The target is the lysozyme inhibitor LprI-like N-terminal domain-containing protein from Pseudoduganella, and the sequence used may be one domain of it.

Target sequence: MWRKFILACACAMAFTEVHGEPQVDAAAAVLEQCDEFSQAGFRECLQRKVRNSLKSLARAEARAAISVERWDEDEQYIARARSRLRASKNAFVKYRDAQCAFATSLGGGAIGAALEMRRLACVYGLNTERTVALKRLTETMPLE

Starting nanobody, the first template: EVQLVESGGGLVQAGGSLRLSCVASGISSRLFFAAWYRQPPGNERDWVATIIGKDGKYADSVKGRFTVSRDNAKNTLYLQMNSLEPEDTATYYCWDIYRLIWGQGTLVTVSS

Structure prediction before any mutation:
């Protein structure tokens, strides 16, 4: 089962092998948590959720790094994993910012406040997905 | 997948009222922010109203006469149209700003 998640760096989340059930959309879920406020309150709620998702992601990055350092392997493999985790983090940040900017641009210019809220939900969703992916990739690493 | 279906259009005399509905169907179909547009015969599609959270914004031509609202339990967007004028004659479209999808439209005809 876990071999389906080996390609985490460019992963298309192929773990959708559990067919028939739609993936929970983290972006939609955060919008549901925030959309009962005024427009200003909605935006502030999303901004807070994004800040918290950045903190959660930072903790997940740190825990993944610790798992790599404690991995029961030779130093050459640990060093390679360390380097690739850093590269993965850097690529993710670039991808996230570009993807959310692209998704926002698809709404045109007529509804600027809604476009920013779409961007915030997109950022939250991608942060949440990477947080989960990092945990899943490292939770079964042997410590011996 | 989500689909939008507008209803409530029809023929009404000037000064009358109509309420349009836009029902979103499908899994996770909640309308977080959405808009009403209209296309008068032979013209371009014009913005009418937008709802974001609890707040509505309106085109000047409809301000004070039209009200946009949501019912999240029913995944439905409403447009209450009062004091209708012949210039309000158009096909009215619902637009989901989050999913970037359009409904198929409902025709409103206001006779003088």
């Amino acid at each position: 089962m876990w071999r389906k998640f080996i390609l985490a760096c460019a992963c298309a989340m192929a773990f959708t092998e559990v067919h028939g059930e739609p993936q929970v959309d983290a972006a939609a879920a955060v919008l549901e948590q925030c959309d009962e406020f005024s427009q200003a309150g909605f935006r502030e709620c999303l901004q807070r959720k994004v800040r918290n998702s950045l903190k959660s992601l930072a903790r997940a990055e740190a825990r993944a790094a610790i798992s790599v350092e404690r991995w029961d392997e030779d130093e050459q493999y640990i060093a390679r994993a360390r380097s690739r985790l850093r590269a993965s983090k850097n690529a993710f940040v670039k991808y996230r910012d570009a993807q959310c900017a692209f998704a926002t641009s698809l709404g045109g210019g007529a509804i600027g406040a809604a476009l920013e809220m779409r961007r915030l939900a997109c950022v939250y969703g991608l942060n949440t997905e990477r947080t989960v992916a990092l945990k899943r990739l490292t939770e079964t690493m042997p410590l011996e | 997948e989500v689909q939008l279906v507008e209803s409530g259009g029809g023929l009404v005399q000037a000064g009358g009222s109509l309420r349009l509905s836009c029902v979103a169907s499908g899994i996770s179909s909640r309308l977080f922010f959405a808009a009403w547009y209209r296309q008068p015969p032979g013209n371009e599609r014009d913005w009418v109203a937008t709802i974001i959270g609890k707040d509505g914004k309106y085109a000047d031509s409809v301000k004070g006469r039209f009200t946009v609202s949501r019912d999240n339990a029913k995944n439905t967007l409403y447009l209450q149209m009062n004091s209708l004028e012949p210039e309000d004659t158009a096909t009215y479209y619902c637009w989901d700003i989050y999913r970037l999808i359009w409904g198929q439209g409902t025709l409103v005809t206001v006779s003088s």

Structures and binding changes alike are computed with a structure prediction model, not measured in the lab. Residues are numbered sequentially along each chain as shown, not by an antibody numbering scheme.

The first variant carries a single CDR1 mutation, F32D, and comes out far behind the template in the prediction. In the template, the binder's F32 lies against the target's A28, L31, E32 and D35, a surface that is part greasy and part acidic. With D32 the model no longer settles on a reliable placement, so there are no new contacts to compare. A likely reason is charge: aspartate gives up the aromatic ring and brings a negative charge towards E32 and D35. The template stays unchanged.

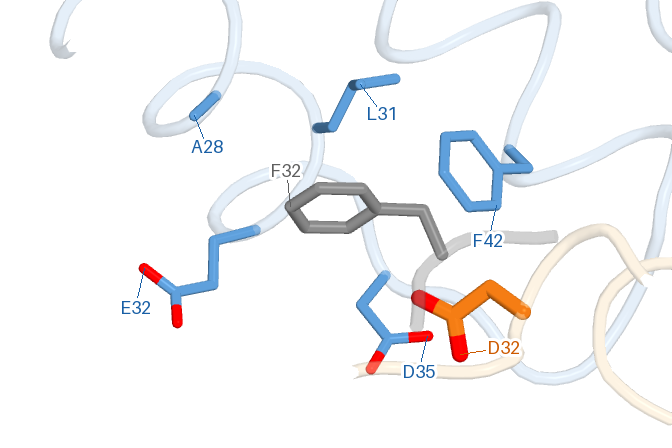
Close-up of F32D, with the old side chain in gray, the new one in orange and the target's A28, L31, E32, D35 and F42 in blue. Only one of the repeated predictions is pictured each time, with dashes for its possible hydrogen bonds; the text goes by what most predictions agree on, which may be fewer bonds.

F32W in CDR1 and K57D in CDR2 are tried together, and the pair falls plainly behind. W32 still touches the target's A28, L31 and D35 and gains F42, but loses E32. The binder's K57 had only a marginal contact with the target's Q39, and D57 has no steady one. Nearby, the binder's R30 trades a salt bridge with E36 for one with E32, K54 loses its contact with E36, and R70 loses its hydrogen bond to the backbone of D35. The weakened hold on the acidic patch may explain the result, but the pair does not show which mutation is responsible. Neither is kept.

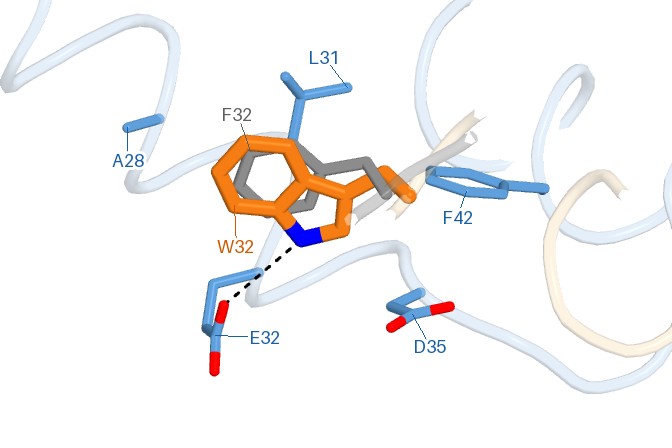
Close-up of F32W, with the target's A28, L31, E32, D35 and F42 drawn.

Next come R30S in CDR1 and L100I in CDR3, a variant that ranks far behind the template. The binder's R30 touches the target's E32 and forms salt bridges with D35 and E36, while L100 rests against L106 and R118. The model finds no dependable pose for the double mutant. Serine has no charge to offer the acidic residues, which probably matters more than exchanging leucine for the similarly greasy isoleucine, though the two are not tested apart. The template is retained.

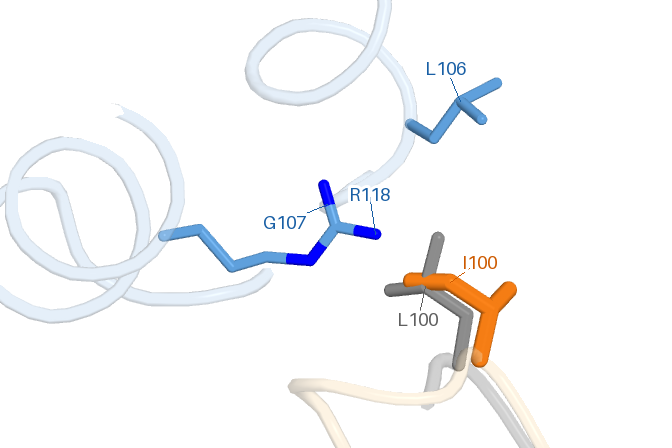
Close-up of L100I, with the target's L106, G107 and R118 drawn.

The variant with F33P in CDR1 and G53N in CDR2 also comes out far behind in the prediction. The binder's F33 contacts the target's L31, F42, A114, M117 and R118, whereas G53 only grazes D35, F37 and F42. No trustworthy interface is predicted for the variant. Proline is smaller than phenylalanine and restricts the backbone, so it plausibly costs the loop both contact and shape; the share due to N53 is unknown. Both mutations are dropped.

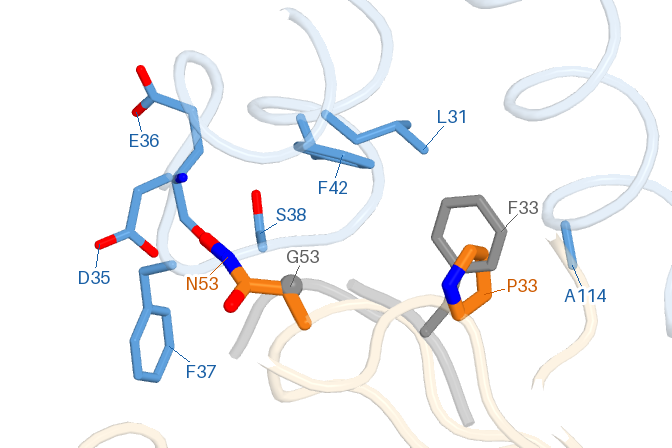
Close-up of F33P and G53N, with the target's L31, D35, E36, F37, S38, F42 and A114 drawn.

R30L in CDR1 and K54V in CDR2 make up another variant, and it lands far behind. Besides the salt bridges of R30, the template has the binder's K54 touching the target's E36 and F37, with a hydrogen bond between the backbones of K54 and F37. The modelled placement is lost in the variant. Both mutations swap a positive charge for a neutral, greasy side chain beside acidic target residues, which is a reasonable explanation for the drop. The template does not change.

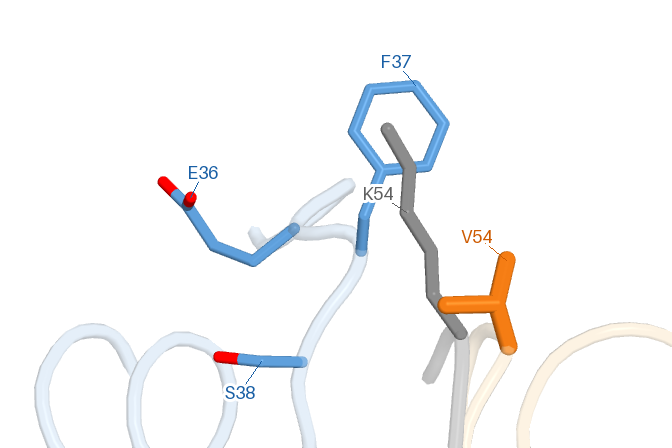
Close-up of K54V, with the target's E36, F37 and S38 drawn.

With R30Y in CDR1 and I97Y in CDR3, the variant is again far behind the template. The binder's I97 sits against the target's I111 and A114, and its backbone hydrogen-bonds to R118. No convincing pose comes back, so the fate of these contacts cannot be read. Tyrosine at position 30 is polar and aromatic but cannot replace arginine's charge, and a bulkier side chain at 97 may fit poorly against I111 and A114. Either could contribute, and neither mutation is carried forward.

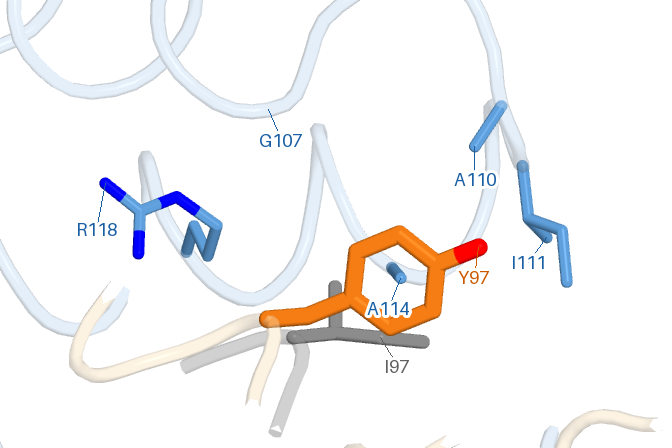
Close-up of I97Y, with the target's G107, A110, I111, A114 and R118 drawn.

F32W in CDR1 is now joined by I52W in CDR2, and this variant comes out plainly ahead in the prediction. W32 keeps all four target contacts of F32: A28, L31, E32 and D35. W52 keeps those of I52, namely Q39, F42, A113, A114 and M117, and adds a backbone hydrogen bond to Q39. The backbones of the binder's G53 and D55 also gain hydrogen bonds, to D35 and Q39, and W47 reaches A110. There are losses too: R30 keeps only its salt bridge with D35, and R70 loses its hydrogen bond to the D35 backbone. Larger aromatic surfaces seem to suit this mostly greasy area, but the gain belongs to the pair. Both tryptophans enter the template.

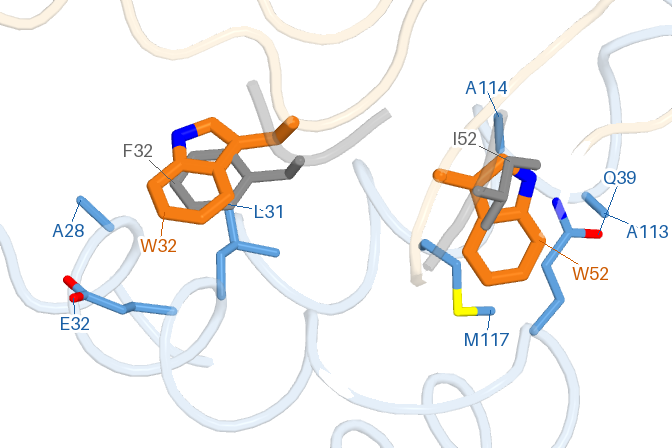
Close-up of I52W and F32W, with the target's A28, L31, E32, Q39, A113, A114 and M117 drawn.

On the new template, R30F in CDR1 is combined with D55G in CDR2, and the variant ranks far behind. The binder's D55 touches the target's S38 and Q39; its side chain hydrogen-bonds to the backbone of Q39, and its own backbone also bonds to Q39. The model cannot place the variant with confidence. Phenylalanine removes the charge that pairs with D35, and glycine removes the side chain that bonds to Q39, so each mutation has a plausible cost. The template stands.

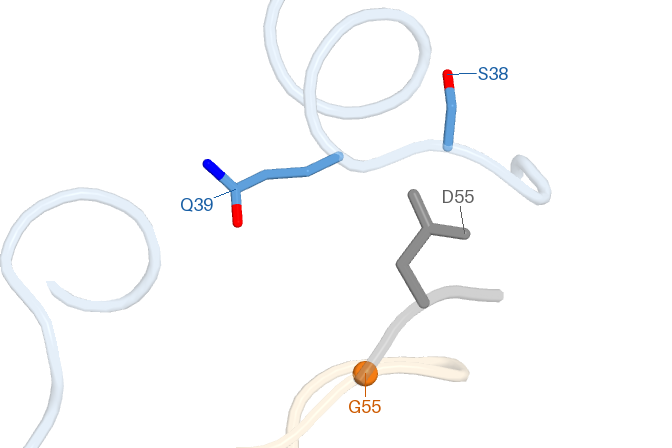
Close-up of D55G, with the target's S38 and Q39 drawn.

G53H in CDR2 and Y98D in CDR3 give a variant far behind the template. The binder's G53 offers a backbone hydrogen bond to the target's D35, while Y98 touches L31 and bonds through its backbone to R118. No usable pose is predicted. Aspartate is a poor substitute for an aromatic ring beside a leucine, and histidine adds bulk where there was none, but the two effects cannot be separated. Neither mutation is kept.

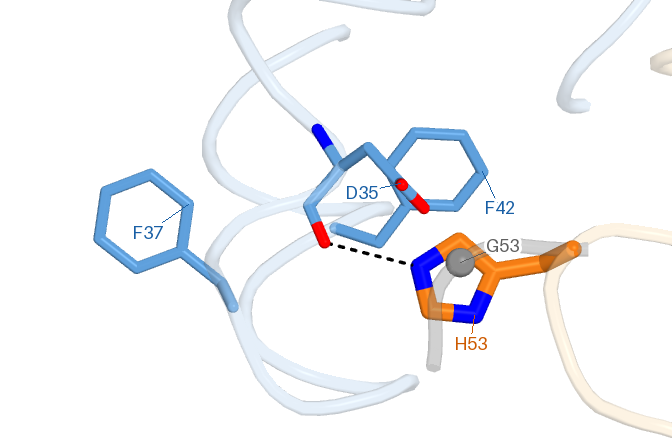
Close-up of G53H, with the target's D35, F37 and F42 drawn.

K57D in CDR2 returns, this time with Y98F in CDR3, and the variant comes out plainly ahead in the prediction. D57 now hydrogen-bonds to the target's Q39 and touches A110, where K57 made only a slight contact with Q39. F98 keeps the contact with L31 and the backbone bond to R118, so losing the tyrosine's hydroxyl costs no listed contact. The binder's Y37 and W47 gain I111 and W95 gains L106, while W52 loses its backbone bond to Q39 and I97 loses I111. The new polar contact at 57 may help, but the credit is shared. Both mutations join the template.

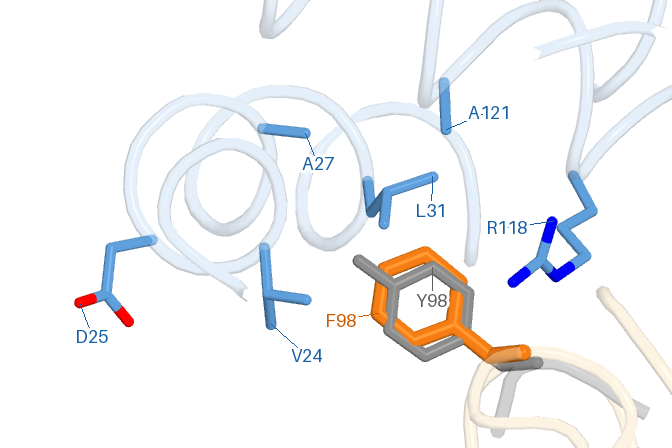
Close-up of Y98F, with the target's V24, D25, A27, L31, R118 and A121 drawn.

D55V in CDR2, tested alone, is far behind the template. Here the result can be tied to one position: the binder's D55 holds the target's Q39 through both side chain and backbone, and also touches S38. Valine cannot make the side-chain hydrogen bond, which is the likeliest reason the model loses its confident placement. D55 remains.

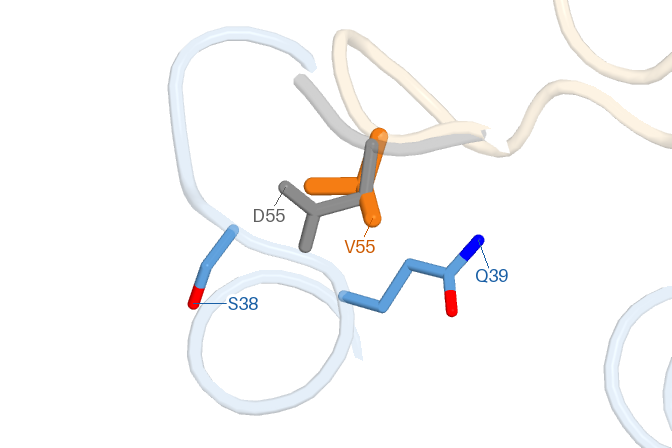
Close-up of D55V, with the variant laid onto the earlier design's pose and the target's S38 and Q39 drawn.

The single CDR1 mutation F33L comes out plainly ahead. L33 touches the same target residues as F33 did in this template: F42, M117 and R118. The changes appear elsewhere, as the binder's R30 gains a salt bridge with E32, W32 gains a hydrogen bond to E32, and F98 reaches A27. Leucine may be a greasy side chain of more suitable size here, letting its neighbors settle better, but the direct contacts alone do not explain the gain. L33 is carried forward.

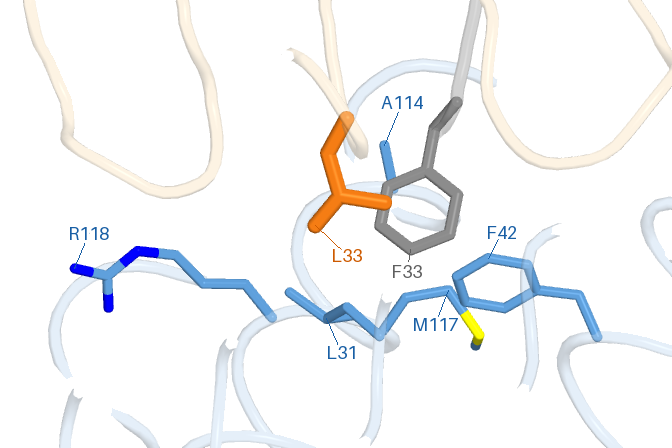
Close-up of F33L, with the target's L31, F42, A114, M117 and R118 drawn.

G53S in CDR2, also alone, falls plainly behind. S53 touches the target's E36, but the backbone hydrogen bond from position 53 to D35 disappears. The binder's K54 loses its contact with E36 and its backbone pairing with F37, and D55 loses its backbone bond to Q39; L33 gains L31 in return. Even a small side chain seems to disturb the way this loop lies on the target. G53 stays.

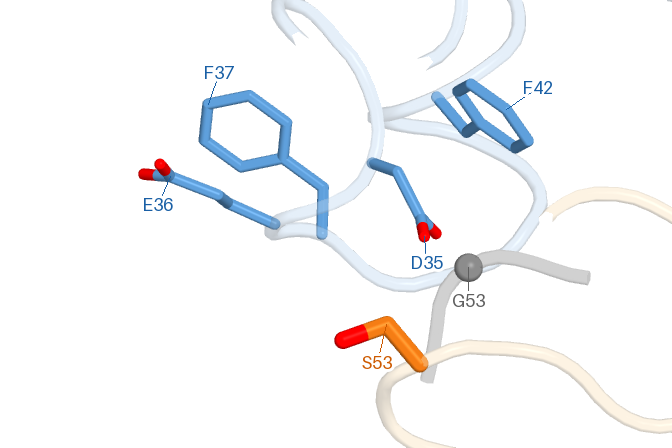
Close-up of G53S, with the target's D35, E36, F37 and F42 drawn.

W52S and K54Y, both in CDR2, together leave the variant far behind the template. S52 keeps the target's Q39 and M117 but loses F42, A113 and A114. Y54 hydrogen-bonds to D35 and touches D35, E36 and F37, yet the bonds K54 made to the backbones of E36 and F37 are gone. The backbone bonds from G53 to D35 and from D55 to Q39 vanish as well. Serine's small, polar side chain probably gives up too much greasy surface, though Y54 may share the blame. The template keeps W52 and K54.

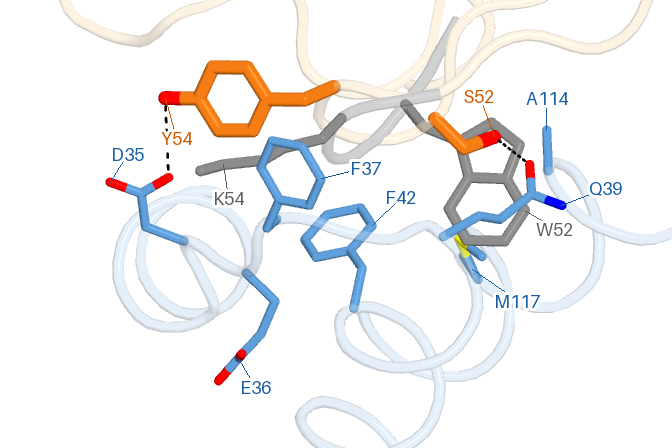
Close-up of W52S and K54Y, with the target's D35, E36, F37, Q39, F42, A114 and M117 drawn.

D57L in CDR2 comes out plainly behind in the prediction. L57 still touches the target's Q39, but the hydrogen bond to it and the contact with A110 are lost. Leucine cannot form that side-chain bond, which fits the result, and D57 is retained.

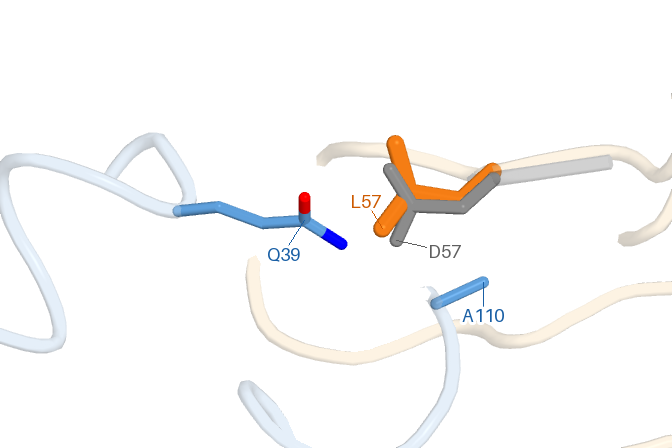
Close-up of D57L, with the target's Q39 and A110 drawn.

The best design overall is therefore the template with F32W, F33L, I52W, K57D and Y98F, predicted to be far ahead of the starting nanobody.

Final nanobody: EVQLVESGGGLVQAGGSLRLSCVASGISSRLWLAAWYRQPPGNERDWVATIWGKDGDYADSVKGRFTVSRDNAKNTLYLQMNSLEPEDTATYYCWDIFRLIWGQGTLVTVSS

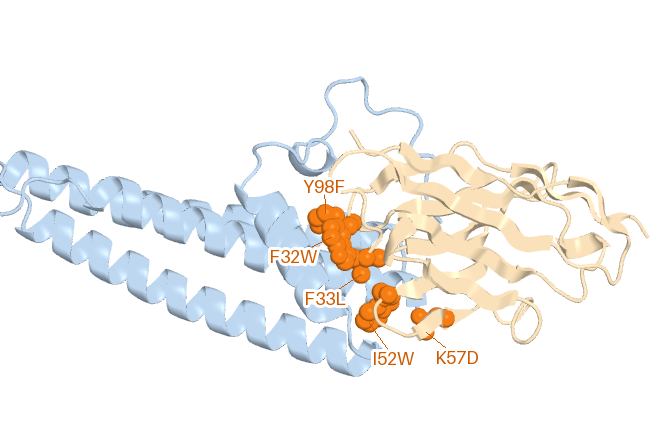
The whole final complex, with the target in pale blue, the binder in pale orange and the side chains that differ from the start shown as orange spheres.

Taken together, the predictions favor a binder that meets two kinds of surface on this target. Against the acidic patch of E32, D35 and E36, they favor positive charge. R30 is the clearest case: serine, leucine, tyrosine and phenylalanine all rank far behind, although each was tested with a second mutation. K54 also appears worth keeping, since valine and tyrosine both fail in pairs. An acid at position 32, facing the same patch, is best avoided.

Against the greasier surface formed by A28, L31, F42, A113, A114 and M117, the predictions favor large aromatic side chains at 32 and 52 and leucine at 33. The benefit of W32 and W52 is seen only in combination, and W32 was also part of a losing pair. Position 98 suits phenylalanine beside L31, while aspartate there belongs to a variant that ranks far behind.

Around Q39, the predictions favor aspartate at 55, where valine alone is enough to lose the pose. Aspartate at 57 is favored over leucine, but its advantage over lysine is not isolated. Between these contacts, position 53 is best left as glycine: serine alone falls behind, and asparagine and histidine appear only in variants that do much worse.